# Mutating a minibinder against a peptidylprolyl isomerase

The target is a peptidylprolyl isomerase from Alphaproteobacteria.

Target sequence: MLARIYTDLGNFVISFATSRAPVTCHYFLEIVRAGAFDHSSIFRIVNATNGEFRAETPIHIMQCGFNDTRAPFARTIAHESTQLTGLRHKKWTVSAAREGLGEVYPSFFICMEDEPELDFGGKRHPDGGGFAAFGKITDGFDVLESIYARAGSKEYLTQKIAIANATLVNGHPS

Starting binder sequence: SLIEEDEKEILKLKIEIYFVKRKLMQLEAEGEEDSDEGNELKKRLRRAKRRLRKRERQLKRRR

Here is the predicted structure of the unmutated complex.
């Protein structure tokens, strides 16, 4: 299952690991099918120079969707840890933003480097559960690198990059 | 045990600090860090950090 994300700076494609992380994938596919990423954004970019939040455990990510933990679709789902799924946070891994364990909202992030501290048992989230990786980038790498270069002095962008919509991409008959 | 109670409270405080800091950074990006919500979160953050340091010292003394 593939989704294409349309941004003002170009498109990229997410491949969903539905067999490994079915609960998390279903959640995000539900959002895509509902058109519920319409008018969302890339709103946060963390790199080596601007990472002030939890600087003791640095990460390199791009966060997409809605910057609102109480947005529509926010809910608790089963937490599909990297220990359970075998999907580790490597460069180009796509993962679910969350508050508490399993408390997802309509936001995902893309790893711009290997990020082992986001895995189960890692130090990034203090509860030790890590984040639920559910997919990987398969197209639009140059677009994403171009967007990542737009990082400011702070993690949250003053000028967000608009996401117009997201659509399912079907390369084969279903 | 008292050690287990300290460890649970330390974790609770670390999680609270995590969410409060993240929310403050969101408000800062929106120009709202000096709003009523932002000011209340700053107070909550300072209080949680003090309580965390106190519990960490207590745990160290008990070990």
């Amino acid at each position: 299952m593939l989704a294409r994300i349309y941004t003002d700076l170009g498109n990229f494609v997410i491949s969903f690991a539905t067999s490994r992380a079915p609960v998390t994938c279903h959640y995000f596919l539900e959002i895509v099918r509902a058109g519920a990423f319409d008018h969302s954004s890339i709103f946060r970019i963390v790199n080596a120079t601007n990472g002030e939040f939890r600087a003791e455990t640095p990460i390199h990510i791009m966060q997409c969707g809605f910057n609102d933990t109480r947005a529509p679709f926010a809910r608790t789902i089963a937490h599909e840890s990297t220990q359970l799924t075998g999907l580790r946070h490597k460069k180009w891994t796509v993962s679910a933003a969350r508050e508490g364990l399993g408390e997802v909202y309509p936001s995902f992030f893309i790893c711009m480097e290997d990020e082992p501290e986001l895995d189960f048992g890692g130090k990034r989230h203090p509860d030790g559960g890590g984040f639920a990786a559910f997919g990987k980038i398969t197209d639009g790498f140059d677009v994403l690198e171009s967007i990542y270069a737009r990082a400011g002095s702070k993690e949250y962008l003053t000028q967000k990059i608009a996401i117009a919509n997201a659509t399912l991409v079907n390369g084969h008959p279903s | 045990s008292l050690i287990e109670e300290d460890e649970k409270e330390i974790l609770k405080l670390k999680i609270e600090i995590y969410f409060v800091k993240r929310k403050l950074m969101q408000l800062e990006a929106e120009g709202e860090e000096d709003s009523d919500e932002g000011n209340e979160l700053k107070k909550r953050l300072r209080r949680a950090k003090r309580r965390l340091r106190k519990r960490e010292r207590q745990l160290k003394r008990r070990r």

Every structure and binding effect here is computed, not measured.

## 1. Y18R+M25A

How would you categorise the binder mutant Y18R+M25A: affinity-enhancing, affinity-reducing or affinity-neutral? It is predicted to be strongly affinity-reducing.

In the parent sequence, meaning the best design so far, both residues sit on the first helix. Y18 packs against the target's F53, H125 and P126, and M25 against its E155 and Y156. The mutant has no reliable placement, perhaps because arginine and alanine cover these surfaces poorly.

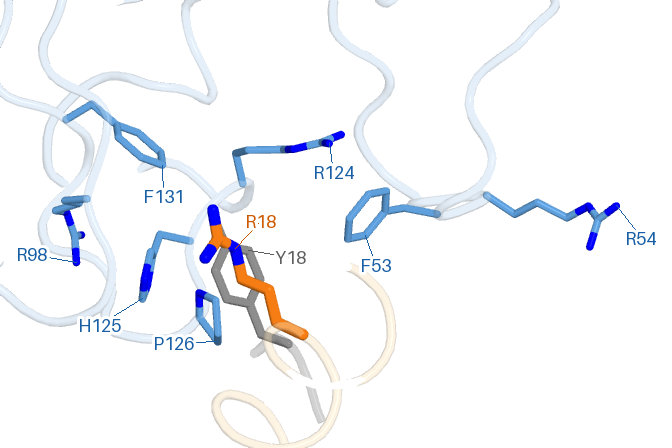
Y18R near target F53, H125 and P126, with the old side chain gray, the new one orange and target residues blue. These views use one predicted model apiece and draw its polar contacts as dashes; the text goes by what most predictions agree on, which may be fewer bonds.

## 2. Y18F+M25K

Assume Y18F+M25K were introduced. Is binding predicted to drop? Yes, sharply.

Phenylalanine keeps the ring but lacks the hydroxyl, while lysine puts charge where methionine packs against the target's Y156. No trustworthy complex emerges, and either mutation could be responsible.

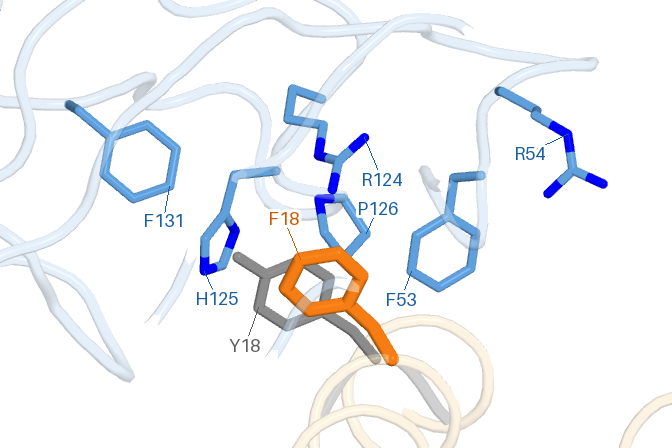
Y18F near target F53, H125 and P126.

## 3. K14E+F19Y

Is my colleague right that K14E+F19Y binds more poorly than the parent sequence? Yes, predicted binding is much weaker.

The binder's K14 only grazes the target's P126, and F19 rests against the target's E99. Reversing a charge and adding a hydroxyl leaves the docking uncertain, so contacts cannot explain the loss.

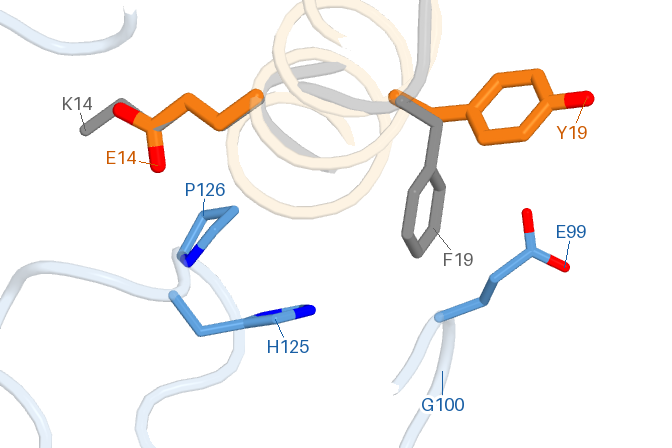
K14E+F19Y laid onto the parent's pose, near target E99, H125 and P126.

## 4. K14R+M25A

Where does K14R+M25A belong: enhancing, reducing or neutral? It is predicted to be about affinity-neutral, so the parent sequence stays.

R14 still just brushes the target's P126. A25 keeps contact with the target's Y156 but loses E155. Elsewhere, the binder's Q26 gains a hydrogen bond to target Y156, while its R22 loses one to the backbone of target R98. Alanine's tolerance here suggests that Y18R did most of the first mutant's damage.

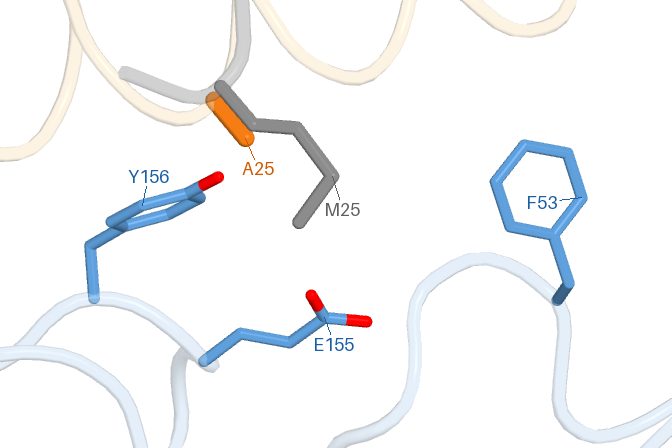
M25A near target F53, E155 and Y156.

## 5. E28F+A29L

Suppose we introduce E28F+A29L. Should we expect binding to drop? Yes, a large drop is predicted.

The binder's E28 forms a salt bridge with the target's K154, and A29 lies against the target's Y156. Phenylalanine cannot pair with that charge, and leucine may crowd the tyrosine. With no dependable model of the complex, both explanations remain guesses.

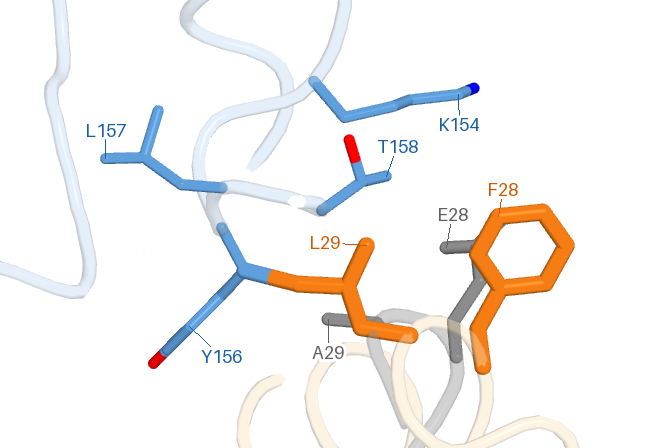
E28F+A29L near target K154 and Y156.

## 6. K14R+K21R

My colleague thinks K14R+K21R binds more poorly than the parent sequence. Do you agree? It is actually predicted to bind more strongly, and becomes the parent sequence.

K21 simply packs on the target's F53. R21 retains that contact, adds salt bridges to the target's E52 and E56, and hydrogen-bonds to the E52 backbone. Arginine's broad, charged tip suits such an acidic patch. Since R14 remains peripheral, R21 is the likelier contributor, though it is not tested alone.

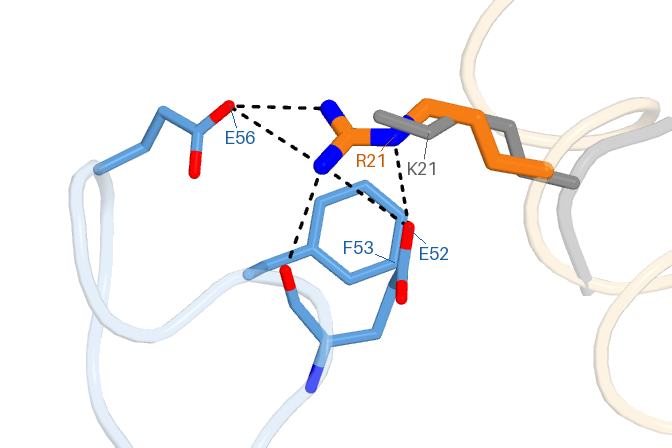
K21R near target E52, F53 and E56.

## 7. R21Q+M25Q

Which category fits R21Q+M25Q? It is predicted to be strongly affinity-reducing.

Uncharged Q21 still touches the target's F53 but gives up the salt bridges and backbone hydrogen bond. M25 in this parent packs on the target's E52, E155 and Y156, whereas Q25 keeps only Y156. Both losses may matter.

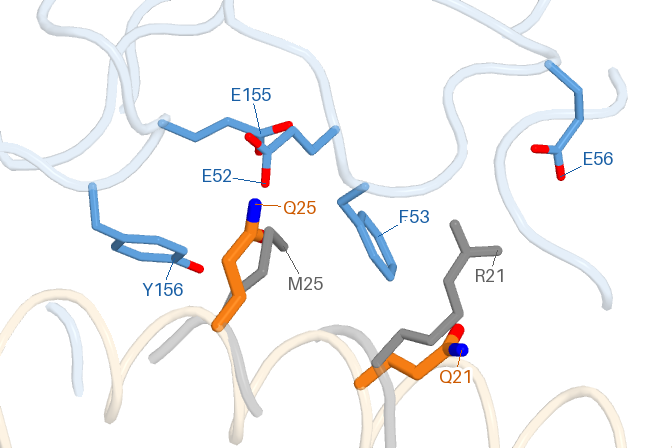
R21Q+M25Q near target E52, F53, E56, E155 and Y156.

## 8. Y18F

Assume Y18F were introduced alone. Is binding predicted to drop? Yes, it is.

F18 packs on the same target residues as tyrosine: F53, H125 and P126. The hydroxyl appears to matter, but the contacts do not show why.

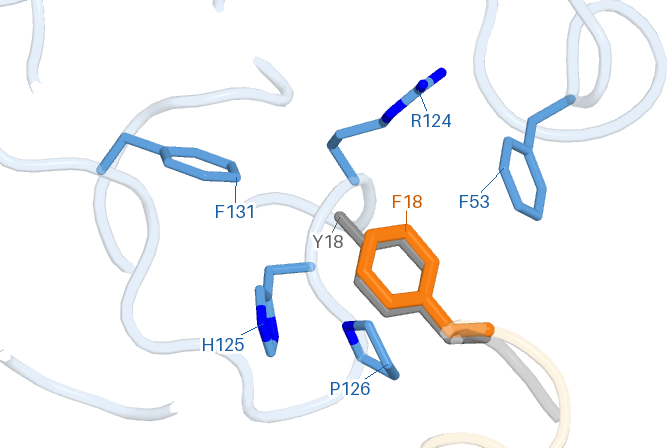
Y18F near target F53, R124, H125 and P126.

## 9. R22E

Is it true, as my colleague thinks, that R22E binds more poorly than the parent sequence? No, predicted binding is comparable, and the mutation is not kept.

R22 forms a salt bridge with the target's E99 and a hydrogen bond with its R98 backbone. E22 pairs with the target's R44 instead, while the binder's I15 loses contact with target D127. With both charges within reach, the exchange seems to balance out.

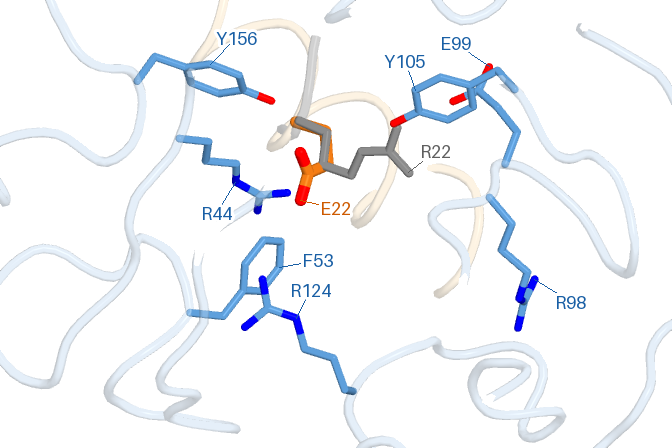
R22E near target R44, R98 and E99.

## 10. I15K+Y18K

Would you call I15K+Y18K enhancing, reducing or neutral? The prediction is strongly affinity-reducing.

I15 packs on the target's P126 and D127, beside the binder's Y18. Two flexible, charged lysines probably make poor substitutes for a branched hydrocarbon and a ring around that proline, and no convincing bound arrangement is found.

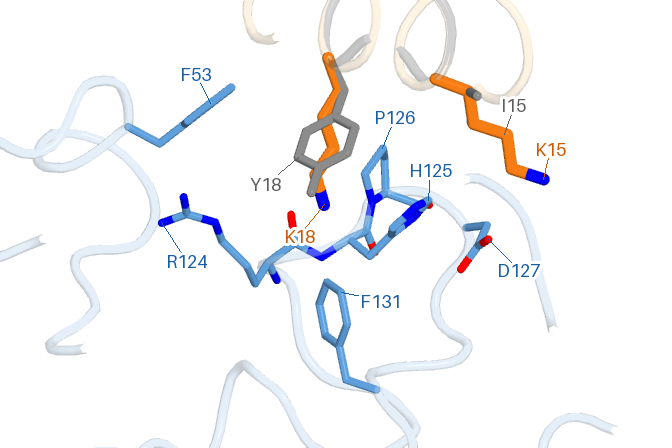
I15K+Y18K laid onto the parent's pose, near target F53, H125, P126 and D127.

## 11. R22K

If we introduce R22K, is binding predicted to drop? No, it is predicted to stay about level, and the parent sequence is unchanged.

K22 preserves the salt bridge to the target's E99. It loses the hydrogen bond to the target's R98 backbone but packs against its F53, apparently an even trade.

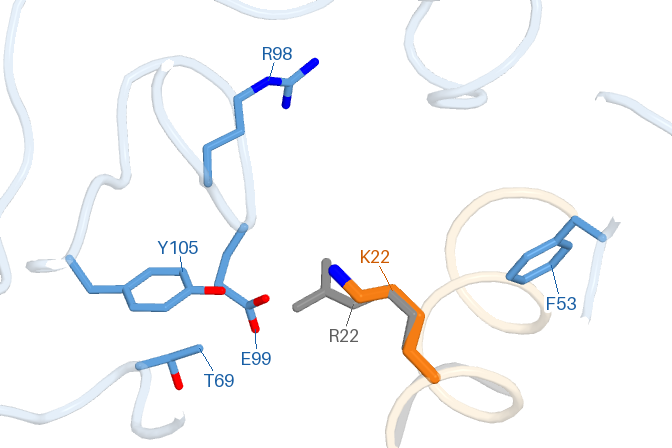
R22K near target F53, R98 and E99.

## 12. F19A+Q26M

My colleague expects F19A+Q26M to bind more poorly than the parent sequence. What is your opinion? It is predicted to bind more strongly, and is carried forward as the parent sequence.

F19 packs on the target's E99 and H125, whereas A19 makes no consistent contact. M26 replaces glutamine's hydrogen bonds to the target's N67 and Y156 with packing against both. The binder's R22 loses its bridge to target E99 and sits near the like-charged target R44, and E28 loses its bridge to target K154.

Methionine may suit the tyrosine's surface better, but the contacts do not readily explain the gain, and neither mutation is isolated.

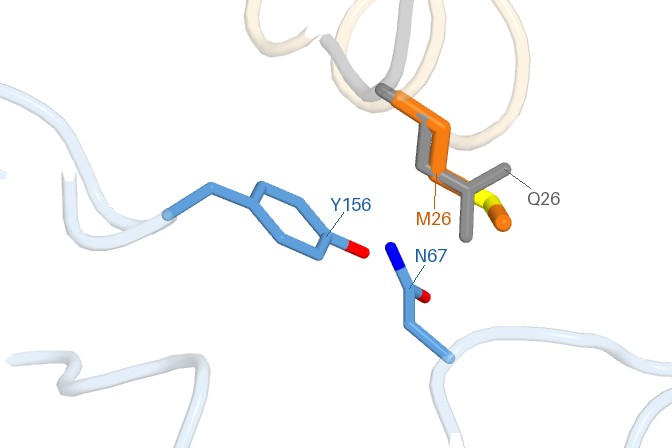
Q26M near target N67 and Y156.

## 13. M25D+M26K

How would you classify M25D+M26K? It is predicted to be strongly affinity-reducing.

D25 still touches the target's Y156 but brings negative charge close to its E52 and E155, where methionine packs. The binder's R21 also loses its bonds to target E56 and the E52 backbone. K26 keeps its packing and adds a hydrogen bond to the target's N67 backbone, and E28 regains target K154, yet repulsion plausibly outweighs these gains.

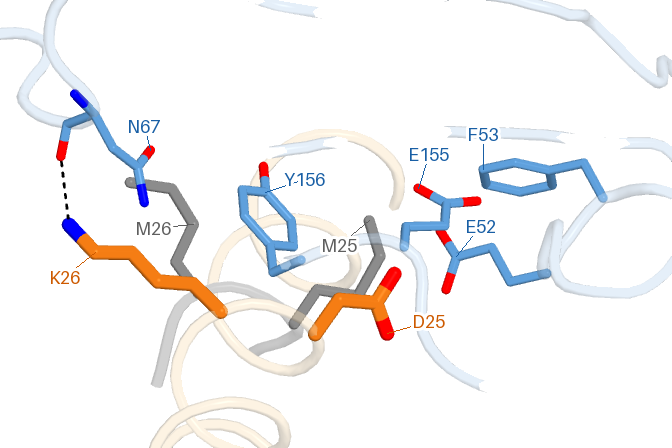
M25D+M26K near target E52, N67, E155 and Y156.

## 14. Y18W

Assume Y18W were introduced. Should binding drop? Yes, it is predicted to drop.

W18 retains packing on the target's F53, H125 and P126, and adds a hydrogen bond to its R124 backbone. These contacts do not account for the loss. Given Y18F, the site seems to prefer tyrosine's particular shape and polarity over aromatic rings in general.

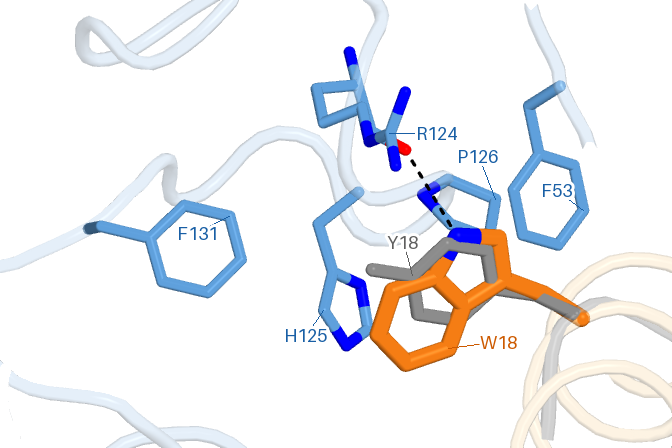
Y18W near target F53, R124, H125 and P126.

## 15. I15M+R21K

Does I15M+R21K bind more poorly than the parent sequence, as my colleague believes? Yes, it is predicted to bind far more weakly.

M15 adds the target's H125 to isoleucine's contacts. K21 still packs on target F53 and pairs with E52, but loses E56 and the backbone hydrogen bond. Elsewhere, the binder's R22 and E28 recover their salt bridges, while R22 leaves target F53 and M26 leaves target N67. Positive charge alone seems insufficient at position 21, although I15M may share the blame.

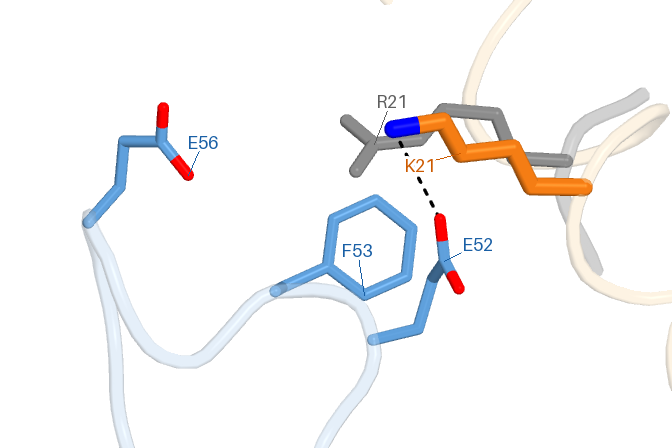
R21K near target E52, F53 and E56.

## 16. R22E

On the current parent sequence, is R22E enhancing, reducing or neutral? It is predicted to be affinity-enhancing, and is kept.

R22 now lies close to the target's R44. E22 turns that unfavorable pairing into a salt bridge, adds another to the target's R124, and keeps packing on its F53. The same mutation earlier costs a bridge to target E99, but this parent has none to lose, which probably explains the different outcome.

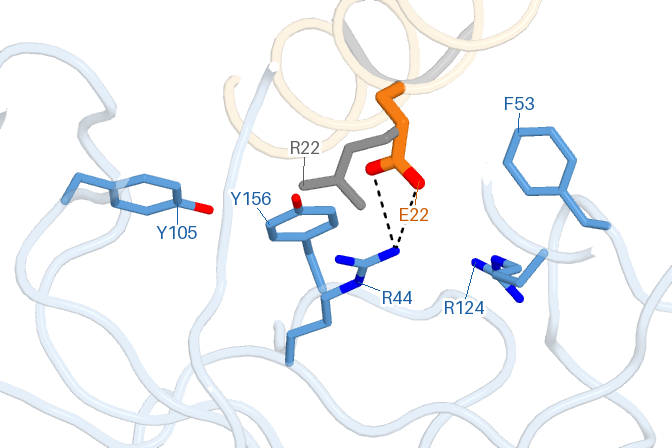
R22E near target R44, F53 and R124.

## What this target wants

The best design carries K14R+F19A+K21R+R22E+Q26M and is predicted to bind far better than the start, with a confidently modelled interface.

Final binder sequence: SLIEEDEKEILKLRIEIYAVREKLMMLEAEGEEDSDEGNELKKRLRRAKRRLRKRERQLKRRR

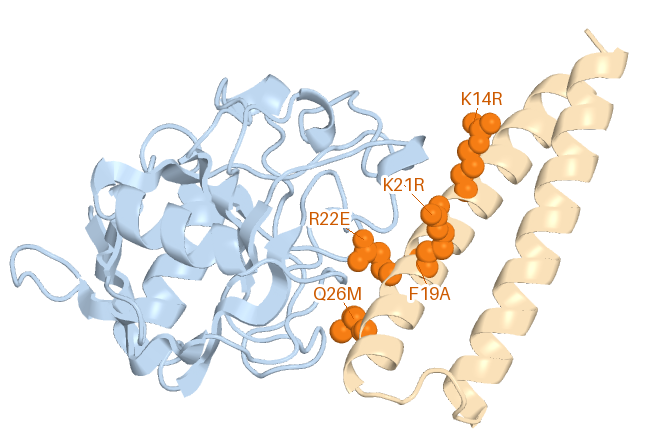
The final complex, with the target pale blue, the binder pale orange and side chains that differ from the start as orange spheres.

The predictions favor an interface carried by the binder's first helix. They favor tyrosine at 18 against the target's F53, H125 and P126, with I15 packing alongside. Arginine at 21 suits the target's E52 and E56, while glutamate at 22 suits its R44 and R124 once F19A+Q26M is present. Methionines at 25 and 26 and a small A29 cover the target's Y156, and E28 pairs with its K154.

The predictions argue against replacing Y18, even with another aromatic residue. On the less certain evidence of paired mutations, they also disfavor replacing R21, putting charge at 25, or placing bulky hydrophobic residues at 28 and 29.